The nanobody in this run covered a patch of strands and adjoining loops on a DUF4288 domain-containing protein from Bacillus. That surface mixes exposed hydrophobic side chains with serines, acidic residues and backbone groups open to hydrogen bonding. All structures and changes in binding described here were predicted, with nothing measured.

Target sequence: MRQLYSAKLLFESISSPSNMPDKIFEERIILVRAKNHRKVKDIVKKSFPEETFENAAGGQTTIKLAAILDVFELIDHLDQESLHLSEVYSRHLIFDKETSAKEAIEAYSLDK

Starting nanobody: EVQLVESGGGLVQAGGSLRLSCVASGITLSDYFLAWYRQPPGNERDWVATIGRRVTEYADSVKGRFTVSRDNAKNTLYLQMNSLEPEDTATYYCWDHLQNIWGQGTLVTVSS

In silico complex, binder last:
């Protein structure tokens, strides 16, 4: 039996040539249908592969899933057919250029 | 051939308003992060505002005074600046995250 989960995701973007003063992360909360918490992580990793694009500055921009920050089973079971992999929240987190993904994960986990 | 061009800068008295424009040519403005940065004279380039796929974000120093928006039909990003203060004096740059390119900048000078 599949349940509905909310997953909080952190995406990292990296560009070449390096010409940005800041490092950019994106936080998303999505809905996922899965058998259990472990399966949520497997589904998310498969659904959001690393993507690399040639950019207008003569280099590449890469966007990747840096972490699955949190997974919650939804208490209220709404109509789940339209909610699978739906994005329910997104915002941009802007840090100093030298900020690592590990530091961003620690700063923005739900434990705050 | 690919470029972002800012305009709308100038001299304004404290408390006044300006609207900056950033017109993209050779590309369509991406659905990813578009941002405004500013570089005060003799200082580093600072983040001002971001318009992403779903939300806008503002630096604390401009929140409530500045509004970022976009007009996809005109391929243009805007920054409405109200209640300007002398510390807002800077060259303002737009930036397209996916394409990793900057505009040339437009100078804003706020007199006391």
């Amino acid at each position: 039996m599949r349940q509905l989960y909310s997953a909080k995701l952190l995406f990292e973007s990296i560009s070449s040539p390096s010409n940005m003063p800041d490092k950019i992360f994106e936080e998303r909360i999505i809905l996922v249908r899965a058998k259990n918490h472990r399966k949520v992580k497997d589904i998310v990793k498969k659904s959001f592969p690393e993507e690399t694009f040639e950019n207008a500055a003569g280099g590449q921009t890469t966007i990747k899933l840096a972490a699955i920050l949190d997974v919650f089973e939804l208490i209220d079971h709404l109509d789940q057919e339209s909610l699978h992999l739906s994005e329910v929240y997104s915002r941009h987190l802007i840090f100093d250029k030298e900020t690592s993904a590990k530091e961003a994960i620690e700063a923005y986990s739900l434990d705050k | 051939e690919v470029q972002l061009v800012e305009s709308g800068g100038g001299l304004v008295q404290a408390g006044g308003s300006l609207r900056l424009s950033c017109v993209a040519s050779g590309i369509t403005l991406s659905d990813y992060f578009l941002a405004w940065y500013r570089q005060p004279p003799g200082n580093e380039r600072d983040w001002v505002a971001t318009i992403g796929r779903r939300v806008t974000e503002y630096a604390d120093s401009v929140k409530g005074r500045f509004t970022v928006s976009r007009d996809n039909a005109k391929n243009t990003l805007y920054l409405q600046m109200n209640s300007l203060e002398p510390e807002d004096t800077a060259t303002y740059y737009c930036w397209d995250h996916l394409q990793n390119i900057w505009g040339q900048g437009t100078l804003v000078t706020v007199s006391s």

Numbering runs sequentially along each chain rather than following an antibody scheme. At the start, the binder's CDR3 lay against the target around Ser13, Phe53 and Ala56, while CDR1 touched target Ile24, Glu26 and Ile63. Each round edited the working design, meaning the best one so far.

## Round 1

The binder received histidine in place of Gly52 and tyrosine in place of Arg53, both in CDR2, and phenylalanine in place of Asn100 in CDR3. Gly52 had no steady contact, Arg53 formed a salt bridge with target Glu26, and Asn100 hydrogen-bonded to the target backbone at Ser16, Pro17 and Asn19.

The combination was expected to hurt and was dropped. No reliable complex emerged, so losing the salt bridge or the asparagine's amide is only a possible explanation.

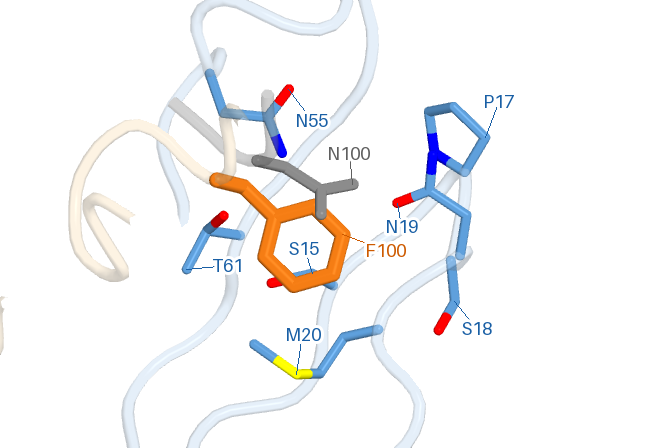
Phenylalanine (orange) in place of binder Asn100 (gray), with target residues including Ser15, Pro17 and Asn19 in blue. Dashes in these pictures mark polar contacts in a single prediction; the text counts only contacts that most of the models share.

## Round 2

This round put tyrosine in place of Arg54, isoleucine in place of Leu98 and valine in place of Gln99. Arg54 had no stable partner, Leu98 rested on target Phe53, and Gln99 packed against and hydrogen-bonded to target Ala56.

Predicted binding was essentially unchanged, and the working design stayed. Ile98 also reached target Ile63, while Val99 retained only the backbone-to-backbone bond with Ala56. Small gains and losses may have cancelled.

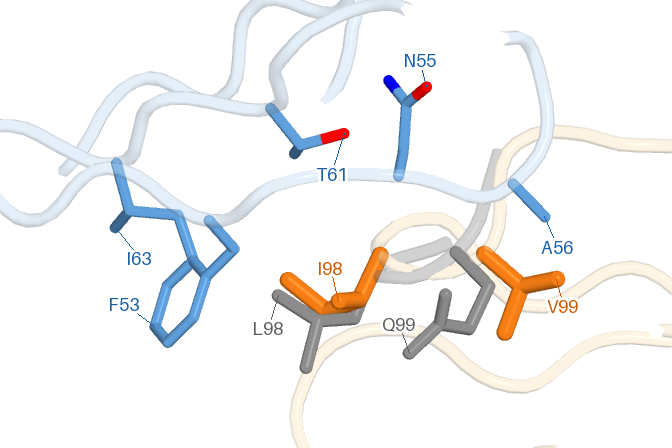
Isoleucine in place of Leu98 and valine in place of Gln99, near target Phe53, Ala56 and Ile63.

## Round 3

The only edit was valine in place of Leu98, which touched target Phe53 and bonded through its backbone to target Thr61.

It was predicted to be tolerated, though it was not adopted. Valine preserved both interactions, suggesting that leucine's extra length contributed little.

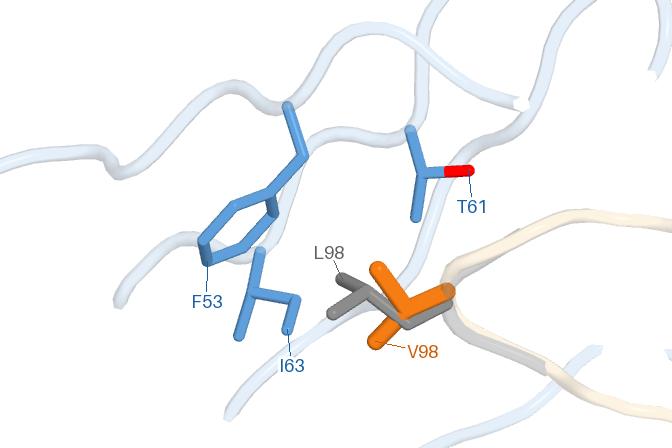
Valine in place of Leu98, beside target Phe53, Thr61 and Ile63.

## Round 4

Next came leucine in place of Tyr32, arginine in place of Thr50 and valine in place of Ile101. Tyr32 lay on target Ile63, Thr50 had no consistent contact, and Ile101 covered target Ala56 and Ala57.

Predicted binding was reduced, so the edits were discarded. The binder could not be placed with confidence. Removing the aromatic ring or introducing a long, charged side chain might have been responsible.

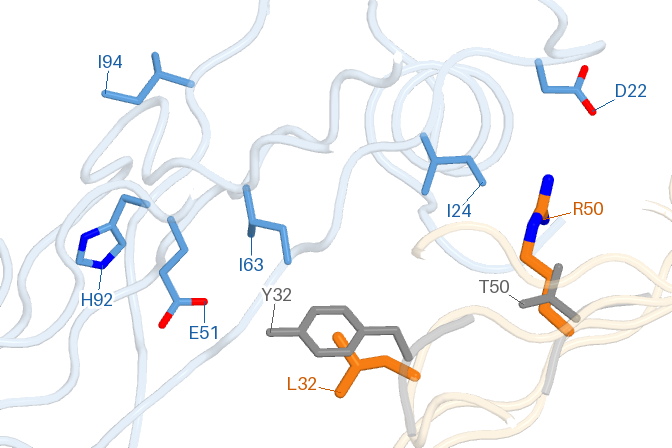
Leucine in place of Tyr32 and arginine in place of Thr50, with target Asp22, Ile24, Glu51 and Ile63.

## Round 5

Histidine went in place of both Phe33, which packed against target Ile24 and Glu26, and Leu98, the neighbor of target Phe53.

The pair was predicted to be damaging and was not kept. His98 held leucine's contacts and added target Ile63, which binder Tyr32 lost. His33 left Ile24 without gaining a hydrogen bond to Glu26, making it the likelier, though unproven, culprit.

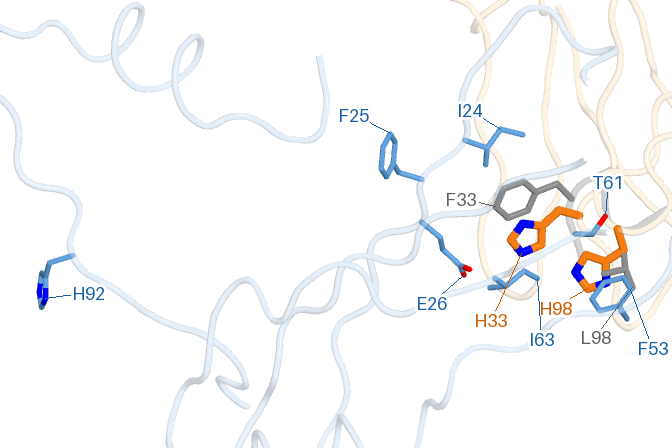
Histidine in place of Phe33 and Leu98, near target Ile24, Glu26, Phe53 and Ile63.

## Round 6

The edits were tyrosine in place of Phe33, glycine in place of Arg54 and aspartate in place of Asn100. Phe33 sat on target Ile24 and Glu26, Arg54 was unengaged, and Asn100 bonded to the target's Ser16 to Asn19 stretch.

These were expected to make little difference, and the working design stood. Tyr33 traded Ile24 packing for a hydrogen bond to Glu26. Asp100 bonded to the Asn19 backbone, plausibly because it shares asparagine's size and can still accept hydrogen bonds.

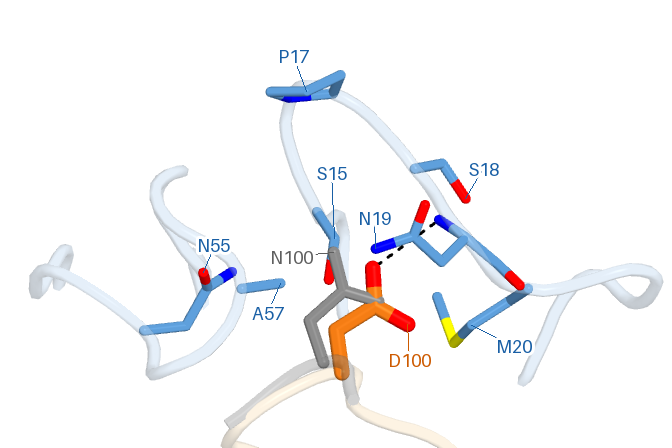
Aspartate in place of Asn100, among target Ser15, Pro17, Asn19 and Asn55.

## Round 7

Histidine in place of Arg54, which lacked a lasting contact, was paired with tryptophan in place of Asn100, which nestled against target Ser15 and Asn55.

This was expected to hurt binding and was set aside. His54 found no partner. Trp100 spread onto target Asn19 and Met20 but lost the bond to the Ser16 backbone. Broader contact may not have compensated for putting a bulky ring in a polar niche.

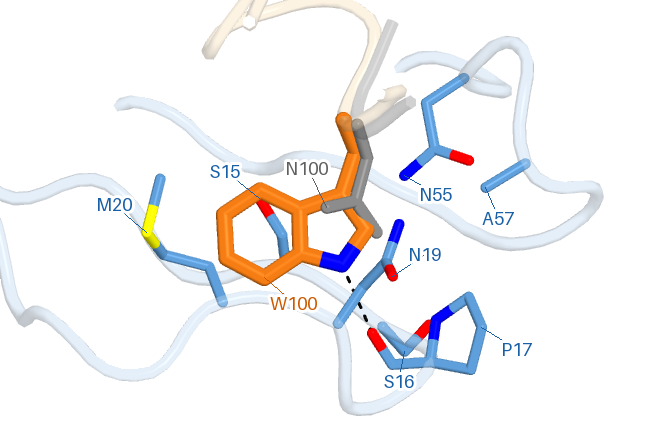
Tryptophan in place of Asn100, with target Ser15, Ser16, Asn19 and Met20.

## Round 8

The binder took tryptophan in place of Phe33, which touched target Ile24 and Glu26, and phenylalanine in place of Asn100, with its bonds to the target backbone.

Predicted binding was sharply reduced, and neither edit was retained. No trustworthy binding arrangement was found. Both side chains grew, so crowding is plausible, and phenylalanine's ring also cannot replace the amide's hydrogen bonds.

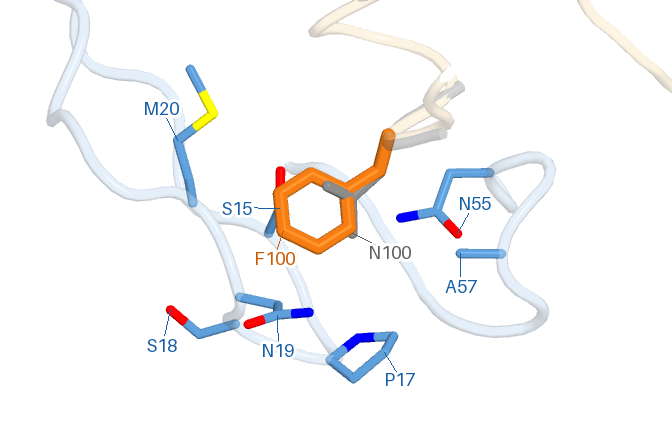
Phenylalanine in place of Asn100, near target Ser15, Pro17, Asn19 and Asn55.

## Round 9

CDR3 received glutamate in place of His97 and arginine in place of Leu98. His97 hydrogen-bonded to target Ser13 and packed on it and Ile63, while Leu98 met target Phe53 and Thr61.

Together they were predicted to be advantageous, and this became the working design. Glu97 kept the Ser13 bond and Arg98 kept leucine's contacts, but some packing on Ile63 disappeared. A carboxylate may be a better partner for the serine hydroxyl, although the contacts alone do not explain the gain or assign it to either edit.

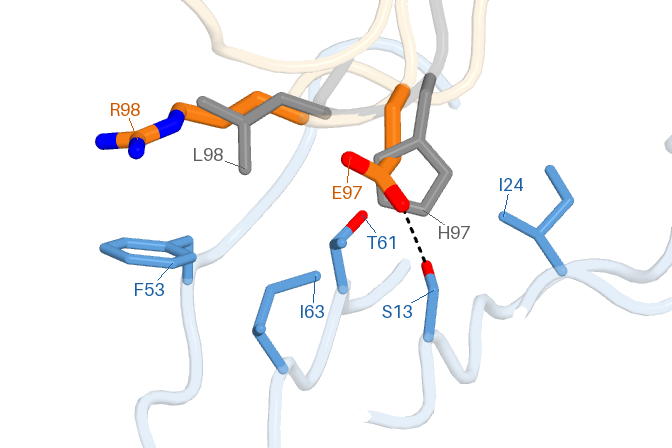
Glutamate in place of His97 and arginine in place of Leu98, with target Ser13, Phe53, Thr61 and Ile63.

## Round 10

This round tried leucine in place of Phe33, histidine in place of Arg98 and valine in place of Ile101. The outgoing residues touched target Ile24, Phe53, and the Ala56 and Ala57 pair, respectively.

The set was predicted to be tolerated, without displacing the working design. Leu33 and His98 preserved their predecessors' contacts, while Val101 lost steady contact. Position 33 apparently did not need a ring.

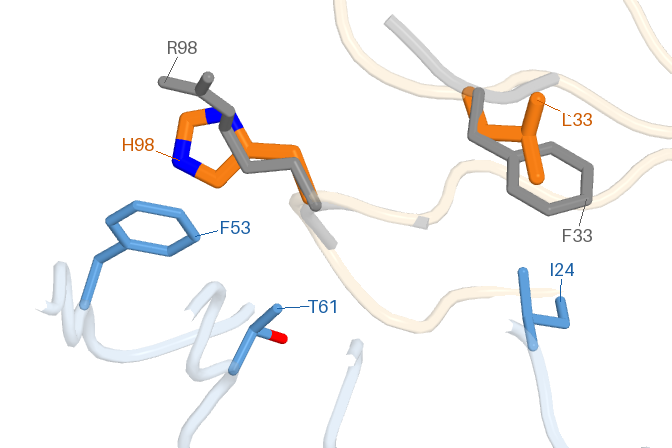
Leucine in place of Phe33 and histidine in place of Arg98, beside target Ile24, Phe53 and Thr61.

## Round 11

The single edit was methionine in place of Phe33, the CDR1 residue lying against target Ile24.

Predicted binding was improved, and Met33 was carried forward. It still packed on Ile24, and neighboring binder Tyr32 gained a hydrogen bond to target Glu51 and packing on Ile63. The flexible, unbranched side chain probably let CDR1 settle more closely while still covering the hydrophobic spot.

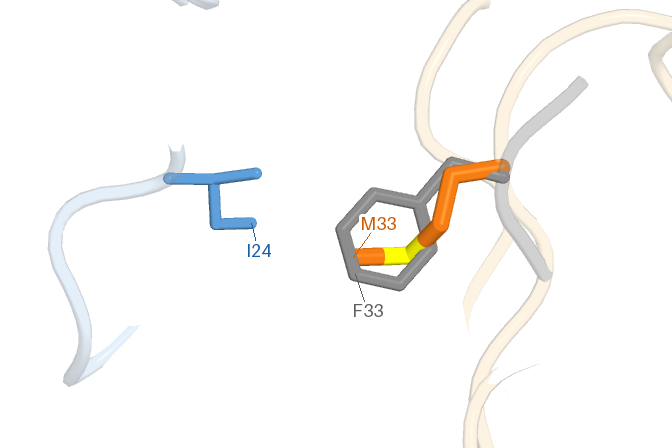
Methionine in place of Phe33, next to target Ile24.

## Round 12

Isoleucine went in place of Arg98, which lay along target Phe53 and made a backbone bond to Thr61.

No real change in binding was predicted, so arginine stayed. Ile98 kept both interactions and added target Ile63. The positive charge therefore seemed dispensable, which points toward Glu97 as the more useful edit of round 9.

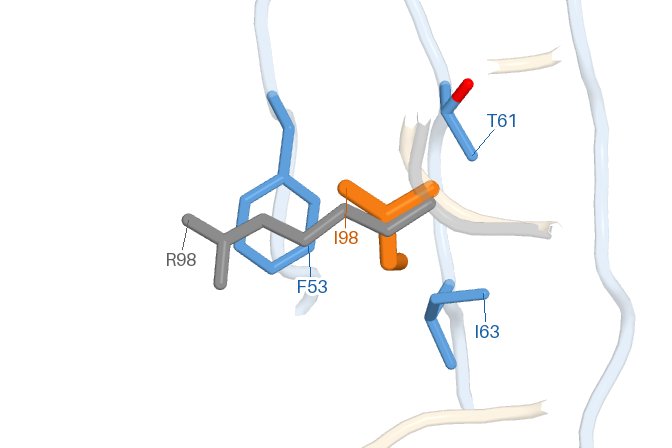
Isoleucine in place of Arg98, with target Phe53, Thr61 and Ile63.

## Round 13

The edits were phenylalanine in place of Met33, histidine in place of Glu97 and phenylalanine in place of Arg98. The old side chains met target Ile24, Ser13 and Ile63, and Phe53, respectively.

The trio was predicted to be severely damaging and was rejected. His97 still bonded to Ser13 and Phe98 touched Phe53 and Ile63, but binder Tyr32 lost target Glu51 and Phe53. Undoing Met33 and Glu97 probably accounted for much of the drop, though Phe98 may have contributed.

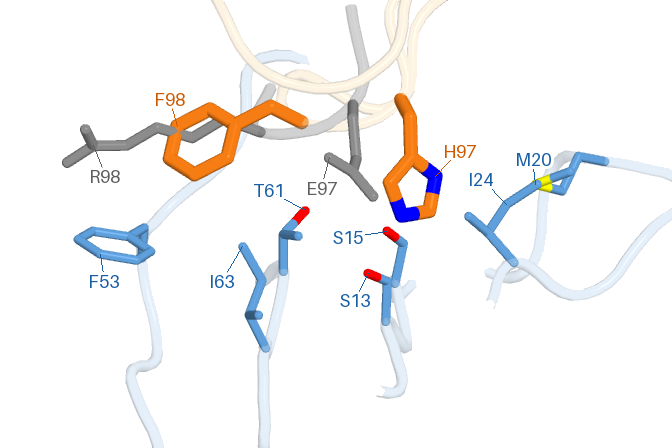
Histidine in place of Glu97 and phenylalanine in place of Arg98, near target Ser13, Ile24, Phe53 and Ile63.

## Round 14

Glycine was tried alone in place of Asn100, which packed on target Ser15 and Asn55 and bonded to the backbone of Ser16, Pro17 and Asn19.

This edit was expected to hurt, and asparagine stayed. Gly100 merely grazed the site and made none of those bonds. The lost amide was the likely cause, perhaps compounded by a floppier CDR3.

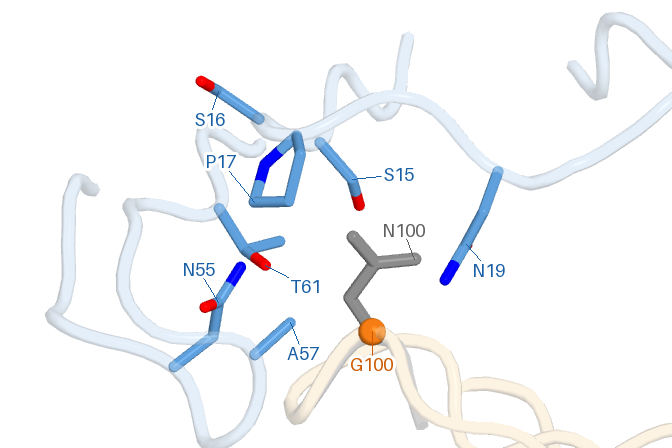
Glycine in place of Asn100, among target Ser15, Ser16, Pro17, Asn19 and Asn55.

## Round 15

The binder received asparagine in place of Leu34, serine in place of Val55 and isoleucine in place of Arg98. Only Arg98 had steady contacts, with target Phe53 and Thr61.

The combination was expected to help, and all of it entered the working design. Ile98 again added target Ile63, while Asn34 and Ser55 made no lasting contact. Since Ile98 alone had been neutral, the other edits may have acted indirectly through loop shape. The contacts leave this unexplained.

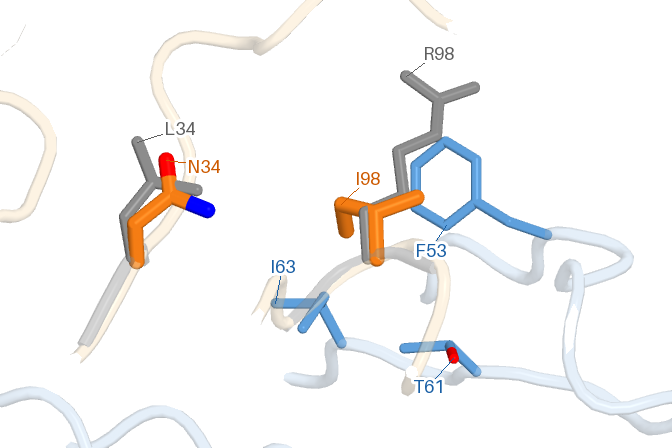
Isoleucine in place of Arg98 and asparagine in place of Leu34, with target Phe53, Thr61 and Ile63.

## Round 16

This round put methionine in place of Tyr32, leucine in place of Glu97 and isoleucine in place of Asn100. The old residues hydrogen-bonded to target Glu51, Ser13, and the Pro17 and Asn19 backbone, respectively.

Predicted binding was greatly reduced, and the working design stood. Met32 lost steady contact, while Leu97 and Ile100 packed against the target without hydrogen bonding. Hydrophobic contact was apparently a poor substitute, though no single edit can be blamed.

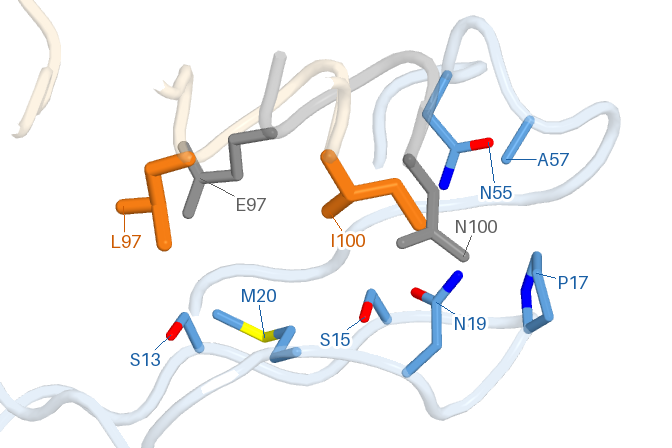
Leucine in place of Glu97 and isoleucine in place of Asn100, near target Ser13, Ser15, Pro17 and Asn55.

## Round 17

CDR3 took arginine in place of Asn100, which bonded to the target's Pro17 and Asn19 backbone, and proline in place of Ile101, which covered target Ala56 and Ala57.

The pair was expected to hurt badly and was dropped. Arg100 bonded to target Ser13 and Ser15 but lost Pro17. Pro101 only brushed Ala56, and binder Val2 and Gln99 stopped packing there. Arginine's length or proline's rigid backbone may have distorted the loop.

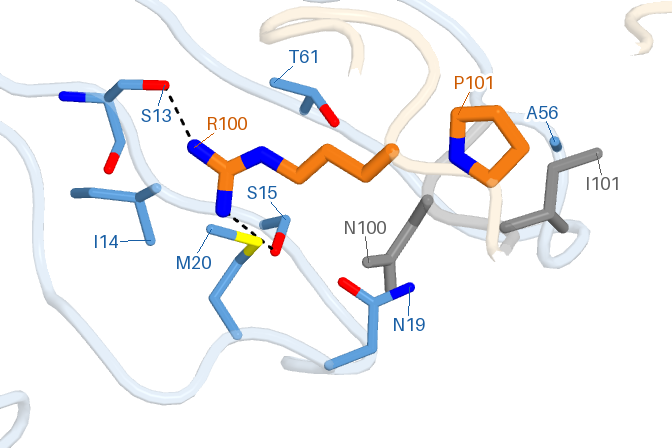
Arginine in place of Asn100 and proline in place of Ile101, with target Ser13, Ser15, Asn19 and Ala56.

## The resulting design

The best design came from round 15 and carried Met33, Asn34, Ser55, Glu97 and Ile98. Its predicted binding was greatly improved over the start, with a confidently modelled interface.

Final nanobody: EVQLVESGGGLVQAGGSLRLSCVASGITLSDYMNAWYRQPPGNERDWVATIGRRSTEYADSVKGRFTVSRDNAKNTLYLQMNSLEPEDTATYYCWDEIQNIWGQGTLVTVSS

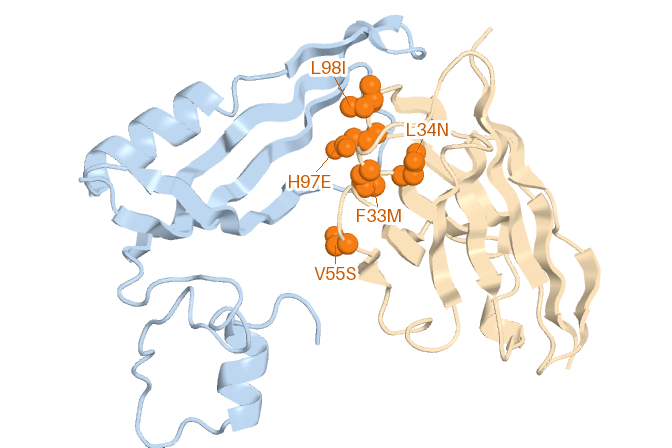
The final complex, with the target pale blue, the binder pale orange and side chains differing from the start as orange spheres.

For this target, the predictions favored a small polar side chain at binder position 100, preferably asparagine, to engage the target backbone around Pro17 and Asn19. They favored glutamate at 97 facing target Ser13, and flexible methionine at 33 on target Ile24, alongside a Tyr32 able to reach target Glu51, Phe53 and Ile63. Position 98 was permissive, with every modelled variant touching target Phe53 and keeping the backbone bond to Thr61.

The binder's Arg53 salt bridge to target Glu26, Gln99 and Ile101 on target Ala56, and Tyr37, Trp95 and Trp102 around target Met20 completed the core interface, although none was tested alone. The predictions argued against glycine at 100 and, less directly because the edits were combined, against bulky or hydrophobic residues there, losing Tyr32, histidine or tryptophan at 33, and proline at 101.